Scientist: The target is a ketohydroxyglutarate aldolase from Corallococcus, possibly just one domain of it. Target sequence: MSKDVTVNVLIADPFLERIDGVVSGLRAAGLRDITVLAEVGLVQGVAREDTLAGLERVPGVSAVERSREVRVPPPGSETQ
The binder is a nanobody of 117 residues. Starting binder sequence: QVQLQESGGGLVQAGGSLRLSCAASGSIVEDFRVGWYRQAPGKQRELVAVIVLSLIDYADSVKGRFTISRDNAKNTVYLQMDSLRPEDTAVYYCNARDLENLRNNYWGQGTQVTVSS

Co-folded model of the target and the binder:
């Protein structure tokens, strides 16, 4: 069973003026809870860990990284 | 308020290398998107390389030849330029944009890179 992870997606510069199309592709590839930071070329969201390679193949995506979710403690926890 | 200063430009023969530095007066580490742009005479400014969080991208024309990196302790971003070509001749600019406050967008004054054949 693949875990959900928070991801950061870097959008290739030529696609920034058409970022809505890239976001649609990311959603179709499994990205959810999407936040778009168009001014810095980032799209953030949640995806299954085993789908990250698919996100990288979406036209207009230059790179994908997992967020440091495992190092951000949940509410009421000290560290994880 | 962040101020950016580029350095490391100059005249170099084709095939040579230069390393550009973008030094900041304030913190530009994890909280900023930092990009290198260049503008040749008569052309529009174009993105060369960008680093944001751990993500890096390059313009197709420089992939495999240029490397962007960041030294958080020195508040400095570098552009290592190898295998330089005459078409790399341009003024190179550093840009930093604050991820926490997107209105904070800073540009350096630029450093000239000239590649002779």
């Amino acid at each position: 069973m693949s875990k959900d992870v928070t991801v950061n997606v870097l959008i290739a510069d030529p696609f920034l003026e058409r970022i809505d199309g890239v976001v649609s592709g990311l959603r179709a590839a499994g990205l959810r809870d999407i936040t778009v930071l168009a001014e810095v070329g980032l799209v953030q969201g949640v995806a299954r860990e085993d789908t990250l390679a698919g996100l990288e193949r979406v036209p207009g995506v230059s790179a994908v990284e997992r967020s440091r979710e495992v190092r951000v403690p949940p509410p009421g926890s000290e560290t994880q | 308020q962040v101020q950016l200063q580029e350095s490391g430009g100059g005249l170099v023969q084709a095939g040579g290398s230069l390393r550009l530095s973008c030094a900041a007066s304030g913190s530009i580490v994890e909280d900023f998107r930092v990009g290198w742009y260049r503008q040749a005479p008569g052309k529009q400014r174009e993105l060369v390389a960008v680093i944001v969080l751990s993500l890096i991208d390059y313009a197709d024309s420089v992939k495999g030849r240029f490397t962007i990196s960041r030294d958080n302790a020195k508040n400095t971003v570098y552009l290592q330029m190898d295998s330089l070509r005459p078409e790399d001749t341009a003024v190179y600019y550093c840009n930093a944009r604050d991820l926490e406050n997107l209105r904070n967008n800073y540009w350096g004054q630029g450093t000239q890179v000239t590649v002779s054949s």
How does it sit, with residues numbered sequentially along each chain?

Colleague: Mostly through CDR2 and CDR3. In CDR2, the binder's L55 lies against target residues N8, L10, A63, V64 and E65. Beside it, L53 touches N8, V52 touches L42, S54 hydrogen-bonds to E65, and D57 hydrogen-bonds to S62. From CDR3, R97 and L102 both rest on E39 and V40, while L99 covers V40 and L42. CDR1 adds R33 against V40, and the framework adds L47 against D13. So the target offers a largely nonpolar surface with acidic residues around it. Every structure here is modelled, and every effect on binding is read from how a structure prediction model scores the interface; nothing is measured, so real binding remains unknown.

Scientist: Take that design as the template, to be replaced whenever a variant is predicted to do better. The first substitution is L55V, at the CDR2 leucine touching N8, L10, A63, V64 and E65. What happens?

Colleague: This variant is predicted to bind much more weakly, so the template stays. The model no longer settles on a dependable placement, which leaves no contacts to read for V55. Valine is shorter than leucine and branches next to the backbone, so it probably fills this site poorly.

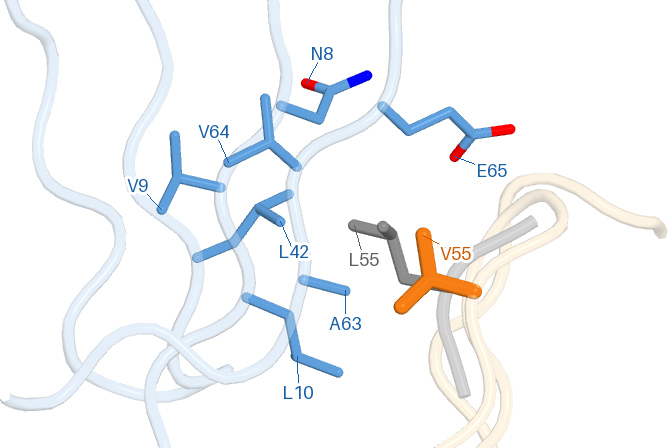
L55V in close-up, with the old side chain in gray, the new one in orange and target residues including N8, L10, A63, V64 and E65 in blue. Only one of the repeated predictions is pictured each time, with dashes for its possible hydrogen bonds; the text goes by what most predictions agree on, which may be fewer bonds.

Scientist: Next, a pair in CDR2: V52L and I56R. V52 rests on the target's L42, and I56 only grazes L10 and A63. Does the longer leucine or the added charge change much?

Colleague: Together they are expected to reduce affinity greatly, and the template is kept. Yet L52 still rests on L42, and R56 still grazes L10 and A63, so the contacts don't account for the drop. A positive charge beside nonpolar L10 may be part of it, but the pair can't be split from this result.

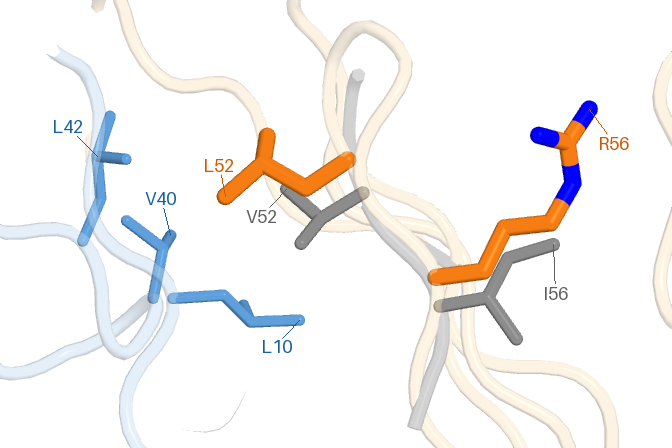
V52L and I56R in close-up, with target residues L10, V40 and L42.

Scientist: Another pair is R33S in CDR1 with S54P in CDR2. R33 lies along V40, and S54 hydrogen-bonds to E65.

Colleague: The modelled interaction gets far weaker, and the model finds no placement it trusts for either new residue. The template is unchanged. Serine is much smaller than arginine, and proline is rigid and has no backbone N-H to offer, so either could contribute; nothing here separates them.

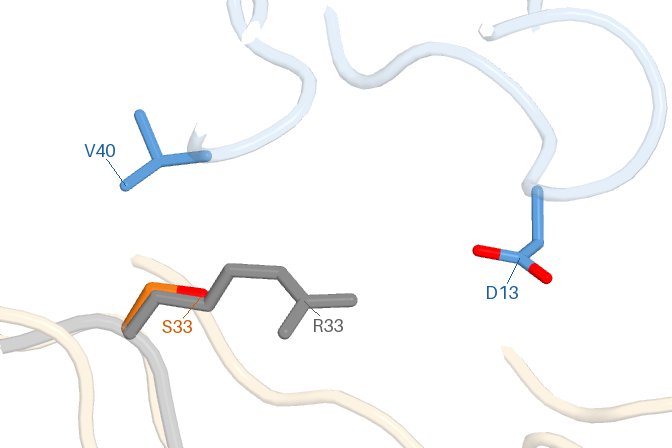
R33S laid onto the earlier design's pose, with target residues D13 and V40.

Scientist: Back to position 55, this time with L55I. Isoleucine has as many carbons as the leucine that touches N8, L10, A63, V64 and E65. Is that enough?

Colleague: No. The substitution is predicted to be very harmful, again with no reliable placement, and L55 remains in the template. Since size is matched, shape is the likelier issue: isoleucine, like valine, branches right beside the backbone, and leucine doesn't.

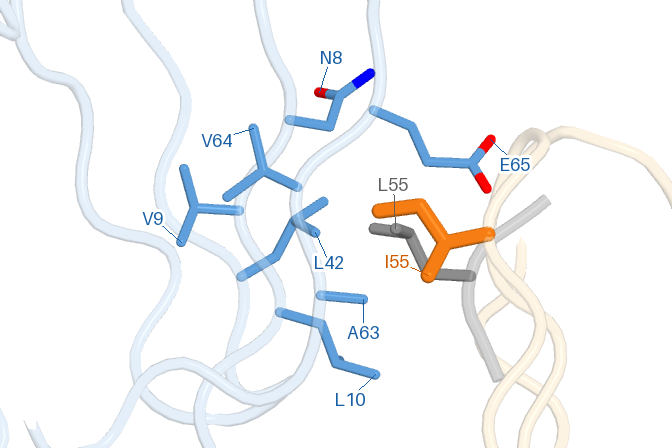
L55I in close-up, with target residues including N8, L10, A63, V64 and E65.

Scientist: Moving to CDR3, L102A trims the leucine that sits against E39 and V40.

Colleague: This variant is predicted to bind more weakly, and it isn't carried forward. A102 keeps E39 but loses V40, and the neighbouring R97 loses its contact with E39. Alanine is probably too small to cover the nonpolar V40.

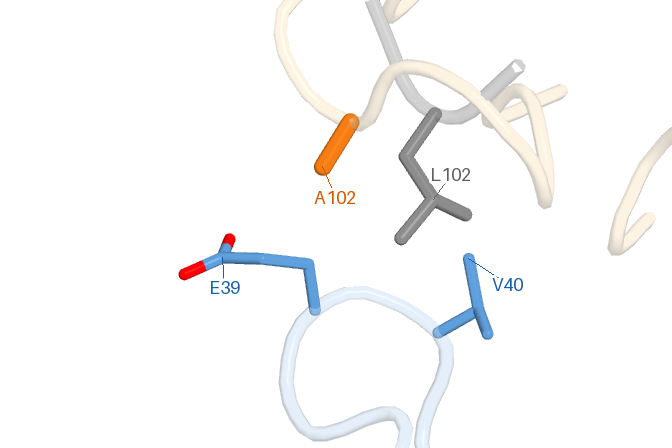
L102A in close-up, with target residues E39 and V40.

Scientist: Now E30D in CDR1 together with S54D in CDR2. E30 has no steady contact with the target, while S54 hydrogen-bonds to E65. Does a second acid near E65 hurt?

Colleague: The pair is predicted to be roughly harmless, with binding about level with the template, which stays as it is. D30 still has no steady contact. D54 loses the hydrogen bond and places a negative charge close to the like-charged E65. That ought to be unfavourable, so the contacts leave the even result unexplained.

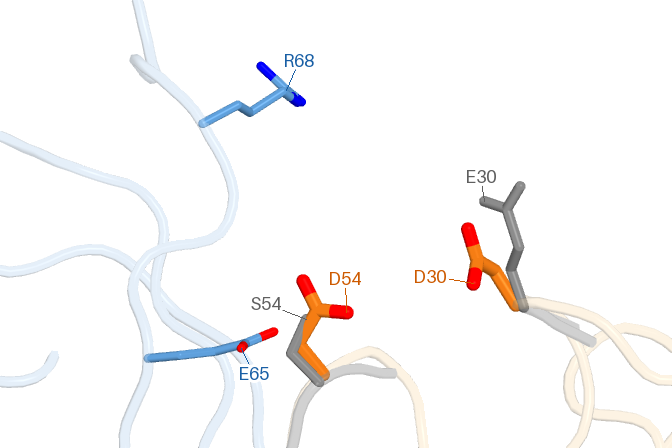
E30D and S54D in close-up, with target residues E65 and R68.

Scientist: E30D returns, now with L102Y. E30 is still out of steady contact, and L102 still rests on E39 and V40. Can an aromatic ring take over from the leucine?

Colleague: The modelled interaction gets weaker, so the template holds. Y102 touches E39 but no longer V40, and D30 again makes no steady contact. Tyrosine's polar hydroxyl may suit this nonpolar spot less well, though two substitutions changed at once.

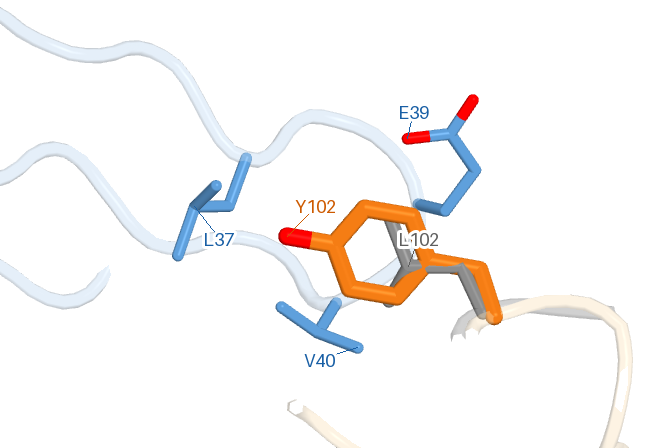
L102Y in close-up, with target residues L37, E39 and V40.

Scientist: What about V50L, which enlarges a CDR2 valine that only brushes the target's L10?

Colleague: It is expected to reduce affinity, and V50 is retained. That sits oddly with the contacts, because L50 rests more fully on L10 than V50 did. The bulkier side chain may cost something elsewhere, but the contacts don't show what.

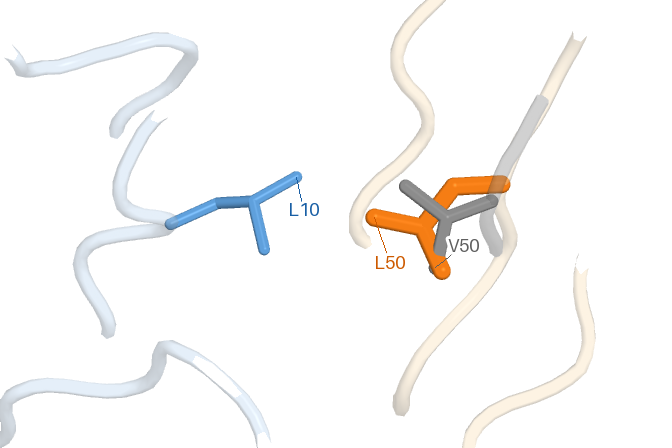
V50L in close-up, with target residue L10.

Scientist: Position 55 again: L55P swaps the leucine against N8, L10, A63, V64 and E65 for a proline.

Colleague: The variant is predicted to bind much more weakly. As with valine and isoleucine, no dependable placement emerges, and the template keeps L55. Proline's short, rigid ring probably can't reach across the surface leucine covers.

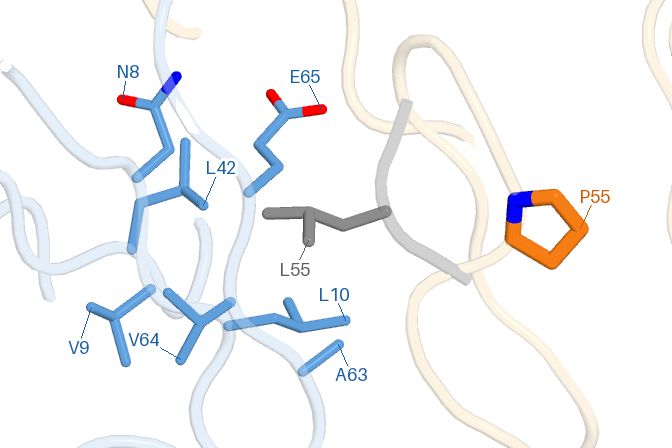
L55P laid onto the earlier design's pose, with target residues including N8, L10, A63, V64 and E65.

Scientist: Then I56W, putting a large aromatic residue where I56 only grazes L10 and A63.

Colleague: This substitution is predicted to be helpful, and W56 enters the template. The contacts change little: W56 still only grazes L10, and a light touch on S62 replaces the one on A63. Tryptophan's broad nonpolar surface may suit the neighbourhood of L10, but so slight a change in contacts doesn't really explain the gain.

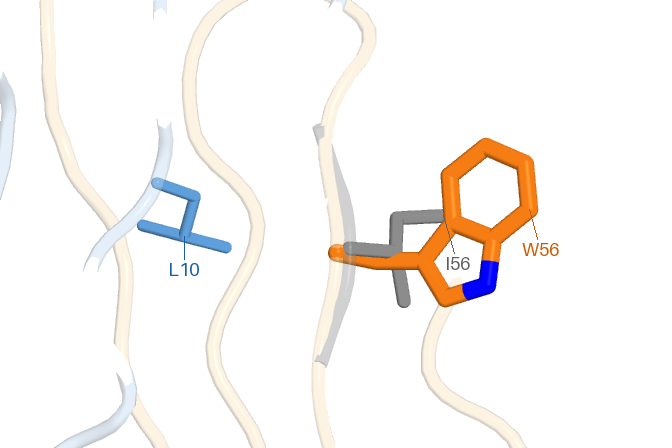
I56W in close-up, with target residue L10.

Scientist: With W56 in place, L102Y is tried on its own. L102 rests on E39 and V40 as before.

Colleague: Alone, too, it is predicted to be harmful, and L102 stays. Y102 keeps E39 and loses V40, even as R97 gains a hydrogen bond to the backbone of E39. That new bond evidently doesn't make up the difference; the lost nonpolar contact with V40 is the likely cost.

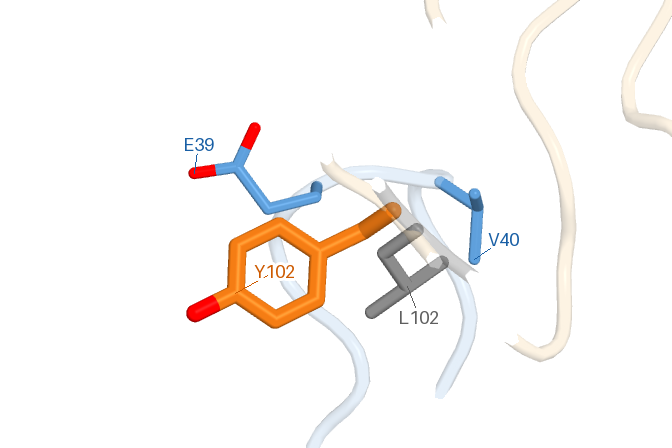
L102Y in close-up, with target residues E39 and V40.

Scientist: Position 55 once more, with L55M. The leucine still touches N8, L10, A63, V64 and E65. Does methionine go the way of the others?

Colleague: It doesn't: the modelled interaction gets stronger, and M55 joins W56 in the template. M55 keeps all five contacts and adds V9, while nearby V52 now reaches L10 as well as L42. Methionine is long, flexible and unbranched, which probably lets it follow this surface where valine, isoleucine and proline can't.

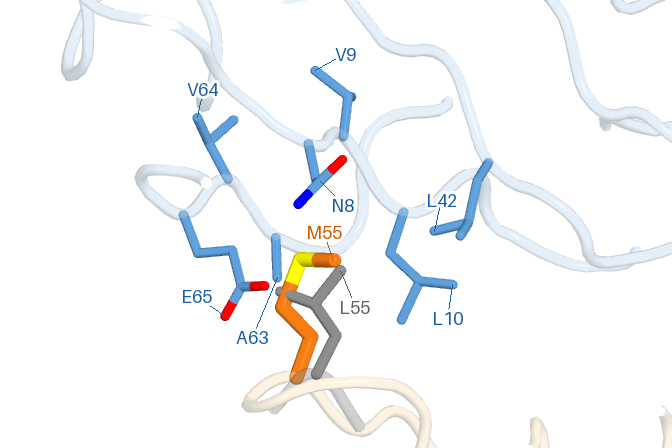
L55M in close-up, with target residues including N8, V9, L10, A63, V64 and E65.

Scientist: The next pair is L53H with S54A. In the current template, L53 rests on N8 and E65, and S54 bonds to E65 through both its backbone and its side chain.

Colleague: The pair is expected to reduce affinity, so neither is kept. H53 gains a hydrogen bond to E65 but gives up N8. A54 retains only the backbone bond. Nearby, V52 loses L10 and M55 loses V9. Trading nonpolar contact for a polar one may be a poor bargain here, though the two substitutions can't be judged apart.

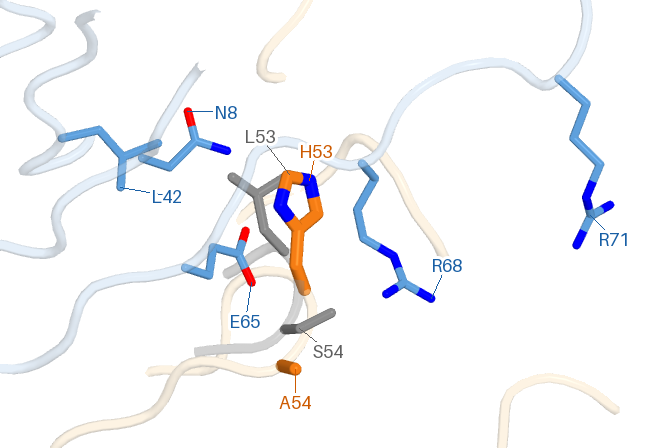
L53H and S54A in close-up, with target residues including N8, E65 and R68.

Scientist: Now I28S in CDR1 with S54G in CDR2. I28 has no steady target contact, and S54 holds E65 by backbone and side chain. Glycine can keep only the first.

Colleague: Even so, the pair is predicted to bind more tightly, and S28 and G54 both go into the template. S28 still has no steady contact, and G54 keeps the backbone bond to E65. L53 loses its touch on E65, while R97 gains a hydrogen bond to the backbone of E39. That gain may help, but which substitution deserves the credit is unresolved.

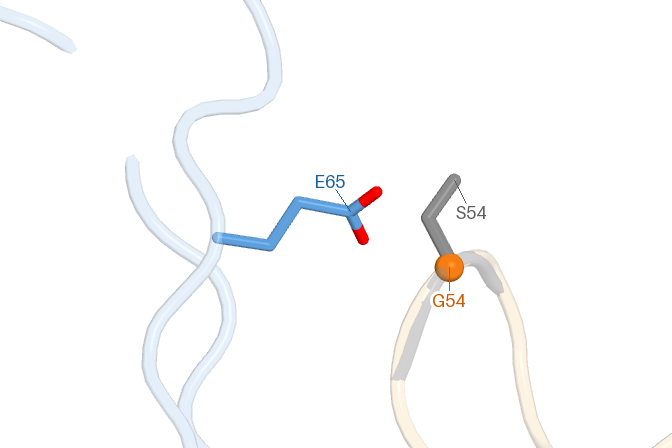
S54G in close-up, with target residue E65.

Scientist: V52I adds one carbon to the valine resting on L10 and L42.

Colleague: It is predicted to be harmless, neither gaining nor losing much, and V52 stays. I52 keeps both leucines and adds V40, but R97 loses its hydrogen bond to the backbone of E39. Those two changes may roughly offset each other.

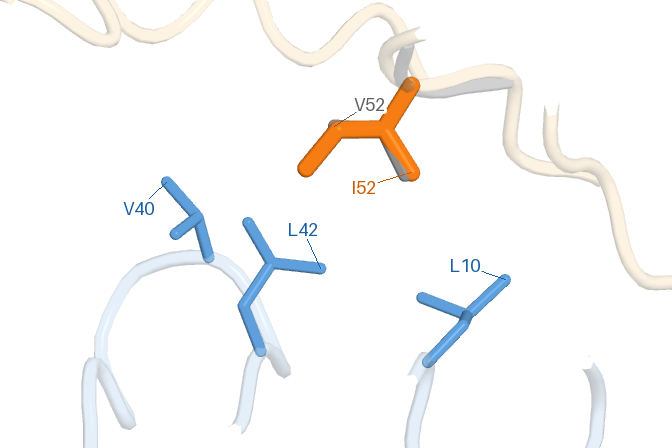
V52I in close-up, with target residues L10, V40 and L42.

Scientist: And L99I, at the CDR3 leucine that now rests on V40?

Colleague: Predicted binding is about the same, and the template keeps L99. I99 makes only light contact, spread over L37, V40 and L42. The two side chains are equally nonpolar and similar in size, which probably explains the small effect.

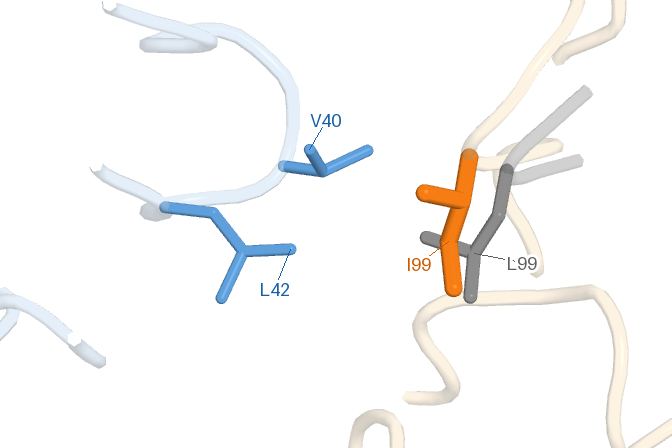
L99I in close-up, with target residues V40 and L42.

Scientist: Which design comes out on top overall?

Colleague: The template as it now stands: the starting design plus I28S, S54G, L55M and I56W. It is predicted to bind far more tightly than the start, with a confidently modelled interface. Final binder sequence: QVQLQESGGGLVQAGGSLRLSCAASGSSVEDFRVGWYRQAPGKQRELVAVIVLGMWDYADSVKGRFTISRDNAKNTVYLQMDSLRPEDTAVYYCNARDLENLRNNYWGQGTQVTVSS

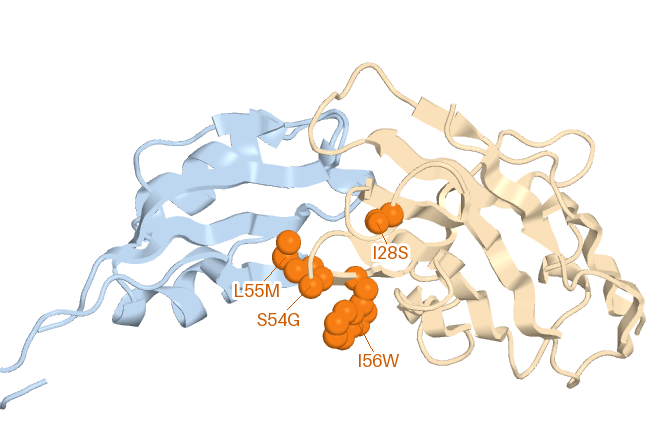
The whole final complex, with the target in pale blue, the binder in pale orange and the side chains that differ from the start as orange spheres.

Scientist: So what does this target want from a binder?

Colleague: Above all, the predictions favor a long, flexible, nonpolar side chain at position 55, against N8, V9, L10, A63, V64 and E65. Methionine does better than leucine; valine, isoleucine and proline are the ones to avoid. At 102, leucine suits V40, whereas alanine and tyrosine both lose that contact and weaken predicted binding.

Around these, position 56 favors tryptophan, while arginine appears only in a pair that fares badly. Position 50 prefers valine to leucine. There is more freedom at 52, where valine and isoleucine score alike, and at 99, where leucine and isoleucine do.

At 54, the backbone bond to E65 persists with glycine, which did well alongside I28S; proline and alanine appear only in weaker pairs, and aspartate only in a neutral one. Keeping R33 against V40 and L53 against N8 looks sensible, but each was replaced only together with a change at 54. L47, D57 and R97 were never varied, so their contacts with D13, S62 and E39 are simply features of the best model, not tested needs.